# Fitting a helical minibinder to a Spo0A homolog

How does a small helical protein cover a surface where oily and aromatic side chains lie among charged and polar ones? It must shield the first kind from water without stranding the second. That is the problem posed by this site on the Stage 0 sporulation protein A homolog. Every structure and outcome here is computed from a model of the interface, not measured.

Target: MDKILILEDEIGIRSFVSINLKREGYDVIEAGTGSEAIEKLNSEPNITIALLDIMLPDMSGVDVCRYIREKYENMGIIMLTAKAQEDDKIEGFVAGADDYMIKPFSIKELLFRVSALIRRVKKDNDTRKSSVLDLPPFSLDINKRKLYKDGNVVDLTPTEFSIVKFLMMNASDSLSRDQILQEVWGVYRVI

Starting binder: SIEEMRAMRRIKGFVEALAVTYIKYYVAEEEGASKAKIIALLTELRRLLRELIKFLSEEIPKHPKKFANRLKIIREAAKFVLKKVEKKLKKAKQ

This is the structural model for those sequences.
Amino acid sequence: MDKILILEDEIGIRSFVSINLKREGYDVIEAGTGSEAIEKLNSEPNITIALLDIMLPDMSGVDVCRYIREKYENMGIIMLTAKAQEDDKIEGFVAGADDYMIKPFSIKELLFRVSALIRRVKKDNDTRKSSVLDLPPFSLDINKRKLYKDGNVVDLTPTEFSIVKFLMMNASDSLSRDQILQEVWGVYRVI
Amino acid sequence: SIEEMRAMRRIKGFVEALAVTYIKYYVAEEEGASKAKIIALLTELRRLLRELIKFLSEEIPKHPKKFANRLKIIREAAKFVLKKVEKKLKKAKQ
Repeated sequence: MDKILILEDEIGIRSFVSINLKREGYDVIEAGTGSEAIEKLNSEPNITIALLDIMLPDMSGVDVCRYIREKYENMGIIMLTAKAQEDDKIEGFVAGADDYMIKPFSIKELLFRVSALIRRVKKDNDTRKSSVLDLPPFSLDINKRKLYKDGNVVDLTPTEFSIVKFLMMNASDSLSRDQILQEVWGVYRVI
Repeated sequence: SIEEMRAMRRIKGFVEALAVTYIKYYVAEEEGASKAKIIALLTELRRLLRELIKFLSEEIPKHPKKFANRLKIIREAAKFVLKKVEKKLKKAKQ
């Protein structure tokens, strides 16, 4: 059962979206503030999709999007915005969102985009399960967060691993510019 | 140990400088910046990587085997990046 986080401060909108998602067979985690969303992201396992309102009482939903992309690379993200301005679209893409929707939105359209994104996320996760960056004598398993040297696991602290990952990803050039920028941003915030 | 934390702080500083310079490099490539600007950014990446590798080489003998071996891993990864940057520089100067 796919688990969906809905971050929306307006109770009416949040309840309406939650009810409709539950009717489609999803498990739903609700949050009314960015801080609450982050707490639930850290405590709830296996969230597949996050629906993030940009306008929140305590922070920008874009900040939550960055947090998710730093810690949960495989989670799908749809931003909910009151206006489709060029700057909002650019900011969302820089933060790593997969899609956006303009309020007021059709619940039918939302459910369609959620379903489509889940399919993309699950297909990408299957591909990523065998995704290994091979720079002999090193092999970096991005998804398992393991570094191997000559086939043997290398014991690194989380910070040391992040440094090695940053270096090896930049040595490979196998990743898109957006992925590299997100990794660089993530290393900066962690270190 | 305090020495290990101090060394890691220095390494983090190099990584931050590398990150900033890589962002400038990718933006410059995306914008179609001049050959001279691309060469300057790659040259700065090379300088930072050489300094990081030098720092790691000087630090490794100062620490216990377990930490020193982890520093060696970081140095090997940095050397891969340096080889890539030097290759990109050679192509950019053609």

The binder has 94 residues, so any higher number belongs to the target. Each variant is built on, and compared with, the best design so far.

## 1. E16R

Binder Glu16, in helix 1, rests against target Tyr188. How does predicted affinity change with E16R?

Prediction: It rises sharply, and E16R is carried forward. Arg16 also rests against Tyr188, so the contacts alone do not explain the gain. An acid may be unwelcome here.

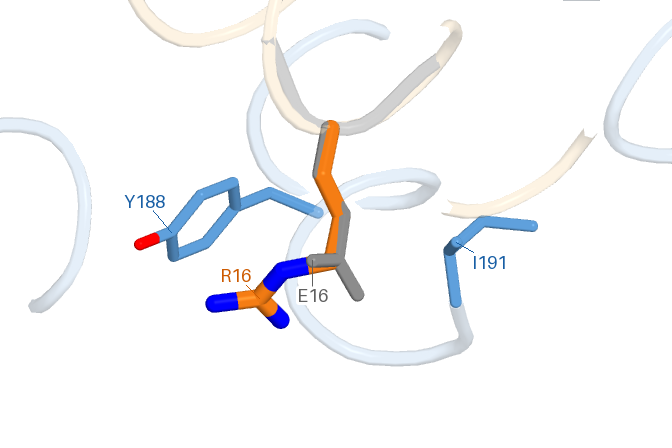
E16R near target Tyr188 and Ile191, with the old binder overlaid on the new pose, the old side chain gray, the new orange and target residues blue. The close-ups each come from a single predicted structure, whose polar contacts are dashed; a bond that most other predictions lack is treated as absent in the text.

## 2. E31Q

Binder Glu31, in helix 1, has no lasting contact with the target. Does E31Q damage binding?

Prediction: It doesn't; modelled binding is stable, and Glu31 stays. Glutamine makes no lasting contact either, which probably explains the indifference, although binder Tyr26 loses a hydrogen bond to Asn170.

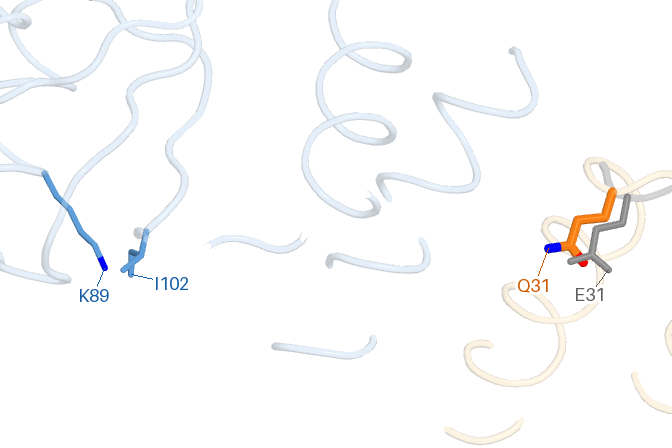
E31Q with target Lys89 and Ile102.

## 3. L18K/K24R/K84R

In helix 1, binder Leu18 touches Phe166 and Lys24 has no target partner. In helix 3, Lys84 meets Ala171, Ser172 and Asp173. Does L18K/K24R/K84R help, hurt or do neither?

Prediction: It hurts computed binding badly and is discarded. Lys18 trades Phe166 for Leu167 and a hydrogen bond to Asn170. Arg24 remains unengaged, while Arg84 keeps the Asp173 salt bridge but loses the Ser172 backbone bond. A charge among hydrophobic groups at position 18 is a plausible cause, though it is not tested alone.

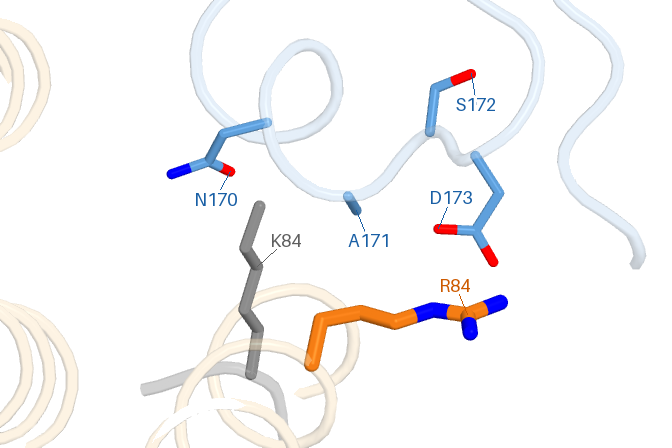
K84R with target Ala171, Ser172 and Asp173.

## 4. I23R

Binder Ile23, in helix 1, lies against Val184 and Trp185. If I23R is introduced, is binding predicted to drop?

Prediction: No, it is predicted to rise, and I23R is kept. Arg23 contacts just Trp185. A positive group can interact favorably with an aromatic ring, which may account for the improvement.

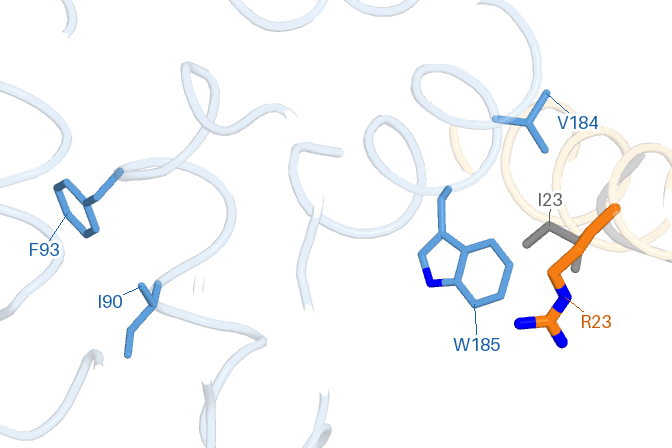
I23R with target Val184 and Trp185.

## 5. V81K

Binder Val81, in helix 3, touches Leu167 and Ala171. What does V81K do to predicted affinity?

Prediction: It falls, so valine stays. Lys81 reaches Leu167 and Asn170, while binder Ile11, Lys12 and Arg23 lose contacts. A long, charged chain probably fits poorly beside Leu167 and shifts the binder.

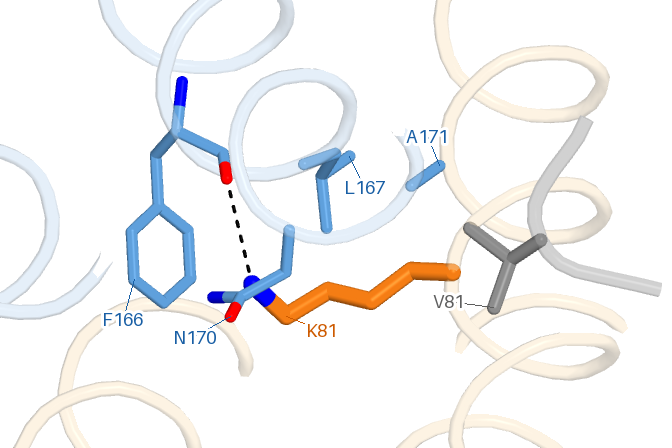
V81K with target Leu167, Asn170 and Ala171.

## 6. V15Y/V20W/R23I

Along helix 1, binder Val15 touches Ile163, Phe166 and Ile191, Val20 touches Tyr188, and Arg23 touches Trp185. Does V15Y/V20W/R23I damage binding?

Prediction: It does; modelled binding suffers, and the set is dropped. Tyr15 adds Val187, Trp20 stays on Tyr188, and Ile23 meets Val184, Trp185 and Tyr188. Undoing the favorable I23R could explain the loss, so the two aromatics cannot be judged separately.

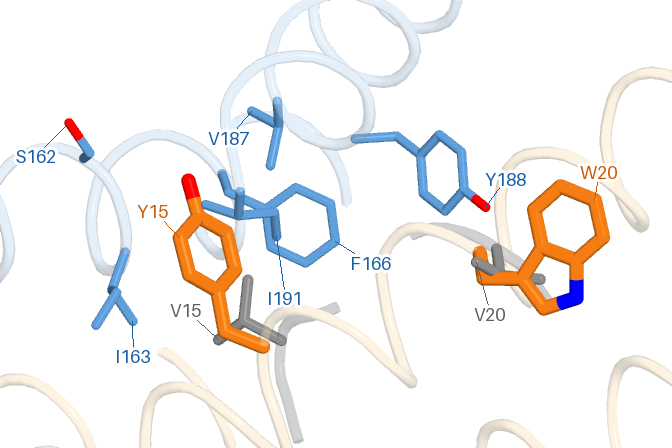
V15Y/V20W with target Ile163, Phe166, Val187 and Tyr188.

## 7. R16K

In the best design so far, binder Arg16 lies against Tyr188 and Ile191. Is R16K helpful, harmful or neutral?

Prediction: Neutral for expected affinity, so arginine remains. Lys16 keeps both partners and adds a backbone hydrogen bond to Tyr188. The two long, positive side chains appear interchangeable.

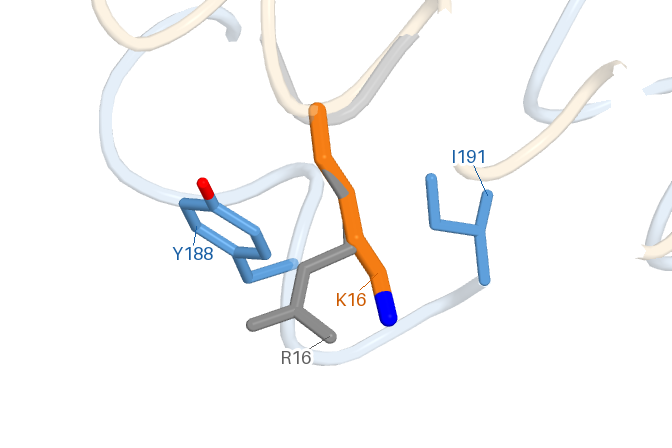
R16K with target Tyr188 and Ile191.

## 8. A19G/R23Y/E76K

Binder Ala19 and Arg23 touch Phe166 and Trp185, respectively. Glu76, in helix 3, touches Phe138 and forms a salt bridge with Lys149. Would binding drop with A19G/R23Y/E76K?

Prediction: Yes, it is predicted to drop, and none is kept. Gly19 only grazes Phe166 and Val184, Tyr23 retains Trp185, and Lys76 retains Phe138 without the salt bridge. Glycine's cost to helix stability and either charge change could all contribute.

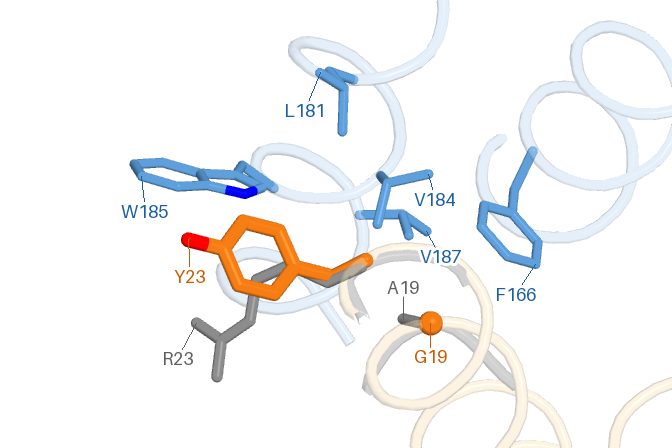
A19G/R23Y with target Phe166, Val184 and Trp185.

## 9. Y22F

Binder Tyr22, in helix 1, sits against Asn170 and Val184. How does predicted affinity respond to Y22F?

Prediction: It holds steady, and tyrosine stays. Phe22 has the same partners, suggesting that the hydroxyl adds little.

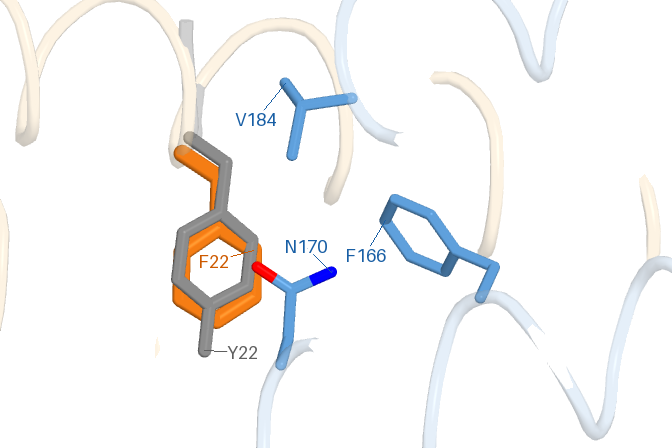
Y22F with target Phe166, Asn170 and Val184.

## 10. E76M

Binder Glu76 leans on Phe138 and pairs with Lys149. Does E76M weaken binding?

Prediction: It doesn't; computed binding is stable, and glutamate stays. Met76 touches Pro137 and Phe138. Either the salt bridge is worth little or the added nonpolar contact compensates.

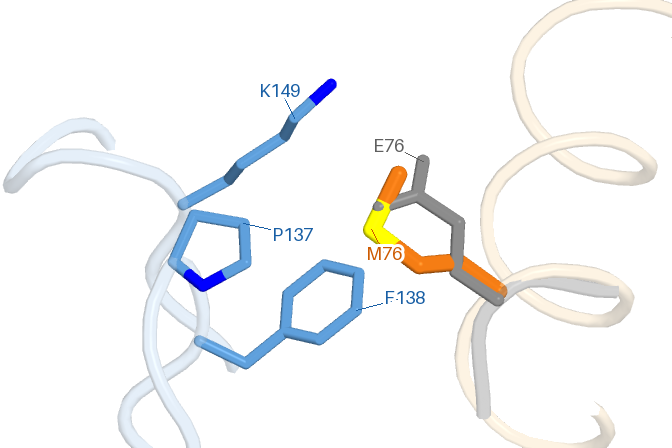
E76M with target Pro137, Phe138 and Lys149.

## 11. L49W

Binder Leu49, in helix 2, makes no consistent contact with the target. Does L49W help, hurt or change nothing?

Prediction: It hurts modelled binding severely and is rejected. Trp49 reaches Leu167, but binder Phe80 loses Leu135 and Lys12 loses Thr159. The bulky ring may disturb how the binder's helices fit together.

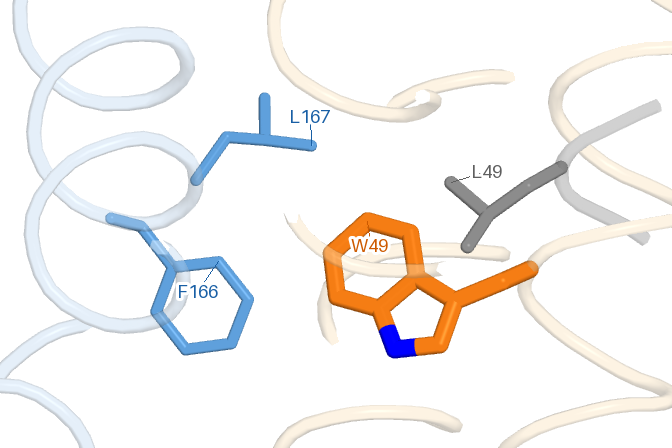
L49W with target Phe166 and Leu167.

## 12. R16Y

Binder Arg16 carries a positive charge beside Tyr188 and Ile191. Suppose R16Y removes it: is binding expected to drop?

Prediction: No, it is expected to stay level, and arginine remains. Tyr16 keeps both contacts and hydrogen-bonds to the Ile191 backbone. Since arginine, lysine and tyrosine all serve, the original gain probably owes more to removing glutamate than to adding a cation.

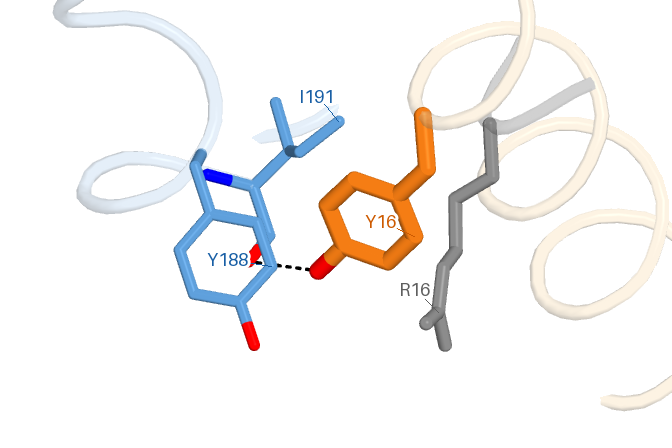
R16Y with target Tyr188 and Ile191.

## 13. V27E

Binder Val27, in helix 1, has no regular target partner. Where does predicted affinity go with V27E?

Prediction: It stays about level, and valine is retained. Glu27 merely brushes Trp185, presumably leaving its charge in water.

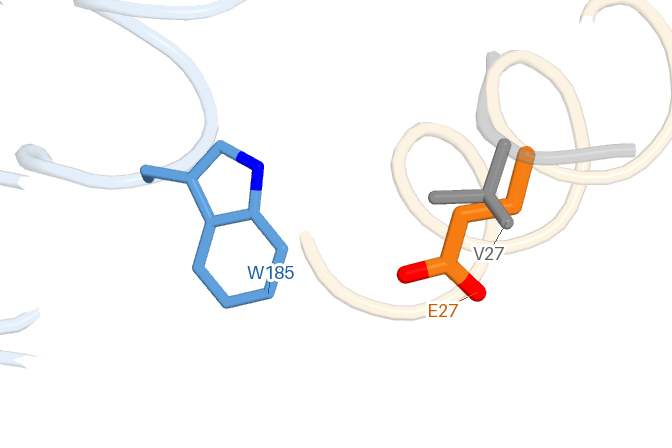
V27E with target Trp185.

## 14. K66G/V81A/K84Y

In helix 3, binder Lys66 is unengaged and Val81 touches Leu167 and Ala171. Lys84 touches Ala171, bonds to the Asn170 and Ser172 backbones, and pairs with Asp173. Does K66G/V81A/K84Y damage binding?

Prediction: It doesn't; modelled binding improves, and all three are carried forward. Gly66 stays unengaged and Ala81 scarcely reaches the target. Tyr84 lies across Ala171, Ser172 and Asp173, hydrogen-bonding to the last. Binder Tyr22, Leu52 and Ala77 gain hydrophobic contacts, suggesting a closer fit, but no single substitution can take the credit.

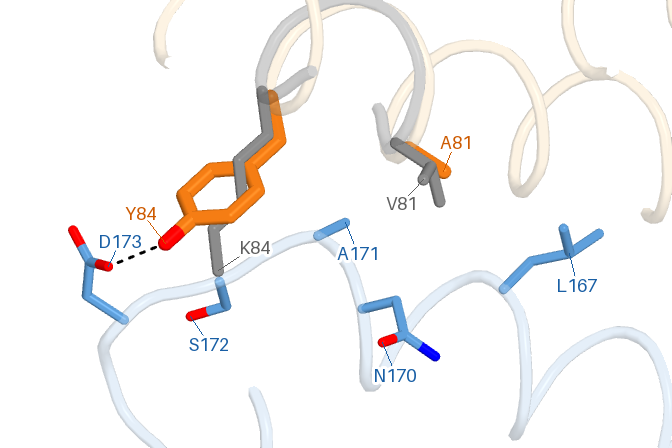
V81A/K84Y with target Leu167, Ala171, Ser172 and Asp173.

## 15. M8N/Y26Q/F80E

Binder Met8, in helix 1, touches Glu160. Farther along, Tyr26 covers Ile180, Leu181 and Val184 and hydrogen-bonds with Asn170 and Arg177. Phe80, in helix 3, meets Leu135 and Phe138. Is M8N/Y26Q/F80E helpful, harmful or neutral?

Prediction: Very harmful to computed binding, so it is discarded. The binder cannot be placed reliably, leaving its new contacts unknown. Making three largely nonpolar side chains polar probably removes too much hydrophobic surface.

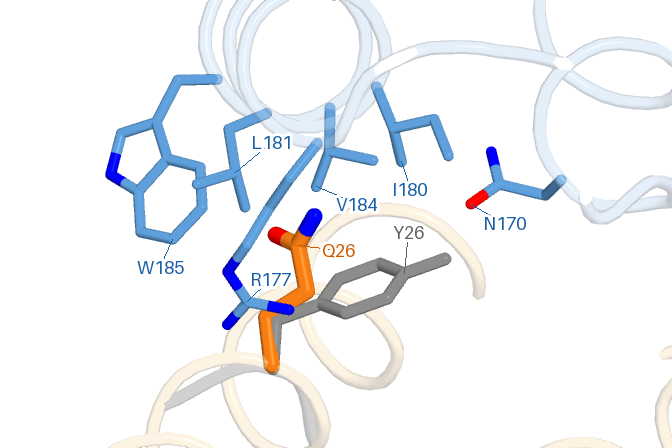
Y26Q overlaid on the earlier pose, with target Asn170, Arg177, Ile180 and Leu181.

## 16. V15A/Y26F/V27E

Binder Val15 sits among Ile163, Phe166 and Ile191, Tyr26 bonds with Asn170 and Arg177, and Val27 now touches Trp185. Would V15A/Y26F/V27E lower binding?

Prediction: Yes, a drop is predicted, and the set is not kept. Ala15 only skims Phe166 and Val187, Phe26 keeps Ile180 and Leu181 without the hydrogen bonds, and Glu27 leaves Trp185. V27E alone is neutral on an earlier design, which tentatively points to the other two substitutions.

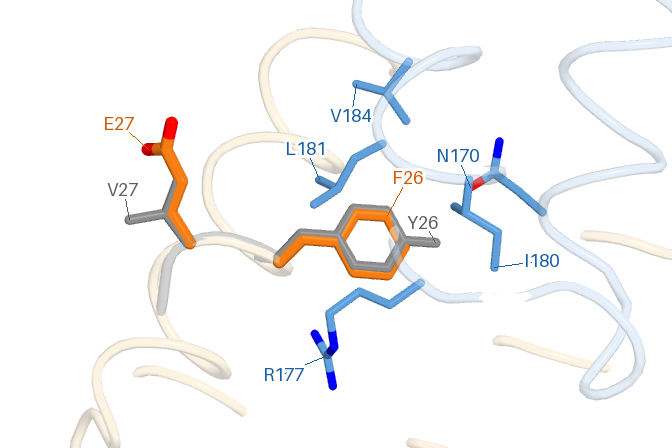
Y26F/V27E with target Asn170, Ile180 and Leu181, the old binder overlaid on the new pose.

## 17. I73F/A77V/Y84R

In helix 3, binder Ile73 touches Phe138 and Val154, Ala77 nestles against Val164, Leu167 and Met168, and Tyr84 spans Ala171 to Asp173. How does I73F/A77V/Y84R change predicted affinity?

Prediction: It falls steeply, and the variant is dropped. Phe73 adds partners including Leu147 and Leu156, Val77 exchanges Met168 for Phe138, and Arg84 pairs with Asp173. Meanwhile binder Arg23 and Val27 lose contacts. Extra bulk beneath helix 3 may lever helix 1 away.

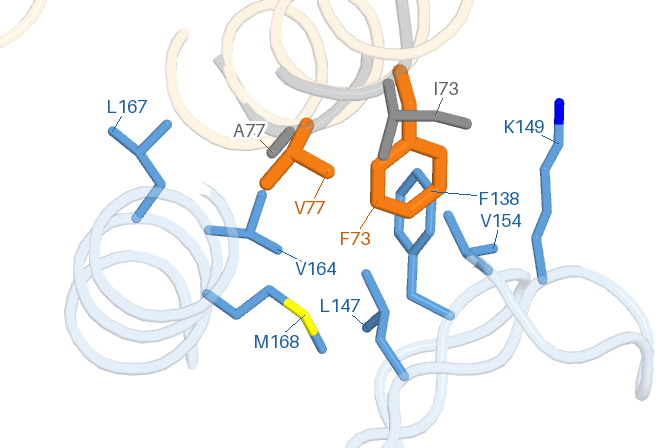
I73F/A77V with target Phe138, Val154 and Leu167, the old binder overlaid on the new pose.

## 18. R23K

Binder Arg23 now touches Val184, Trp185 and Tyr188 and bonds to the Val184 backbone. Does R23K impair binding?

Prediction: It doesn't; expected binding is stable, and arginine stays. Lys23 keeps only the packing against Val184 and Trp185, so a cation near Trp185 may matter more than the hydrogen bond.

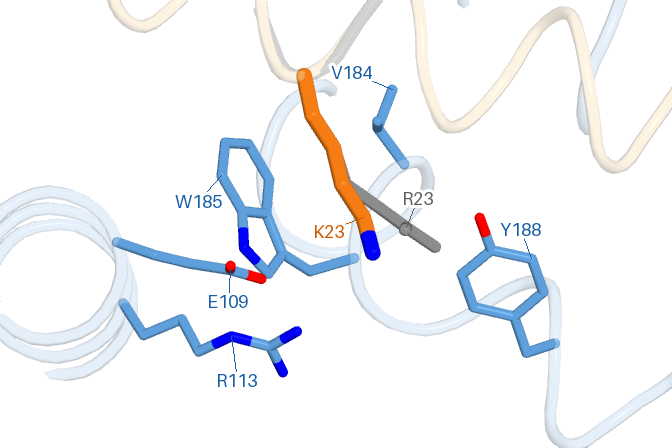
R23K with target Val184, Trp185 and Tyr188, the old binder overlaid on the new pose.

## What the target wants

The best design overall is variant 14, carrying E16R/I23R/K66G/V81A/K84Y, and it is predicted to bind far better than the start.

Final binder: SIEEMRAMRRIKGFVRALAVTYRKYYVAEEEGASKAKIIALLTELRRLLRELIKFLSEEIPKHPKGFANRLKIIREAAKFALKYVEKKLKKAKQ

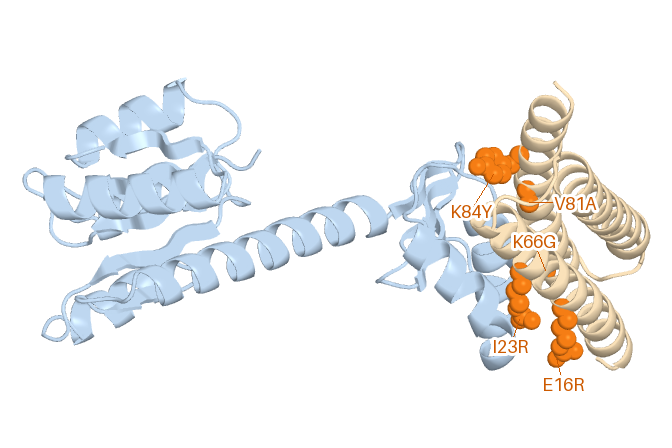
The final complex, with the target pale blue, the binder pale orange and side chains that differ from the start as orange spheres.

The predictions favor a hydrophobic center, with binder Val15, Leu18 and Ala19 around target Phe166, and binder Ile73 and Phe80 on target Phe138. They also favor small residues at 77 and 81, and tyrosines that both pack and hydrogen-bond at 26 and 84. These preferences rest mostly on combined substitutions, so each is tentative.

Single substitutions speak more clearly. Binder position 16 does well with arginine, lysine or tyrosine, position 23 favors arginine or lysine, and position 22 accepts tyrosine or phenylalanine.

The predictions argue against glutamate at 16, tryptophan at 49 and lysine at 81. More broadly, they disfavor making the hydrophobic face polar or crowding it with larger side chains, even when those reach more of the target.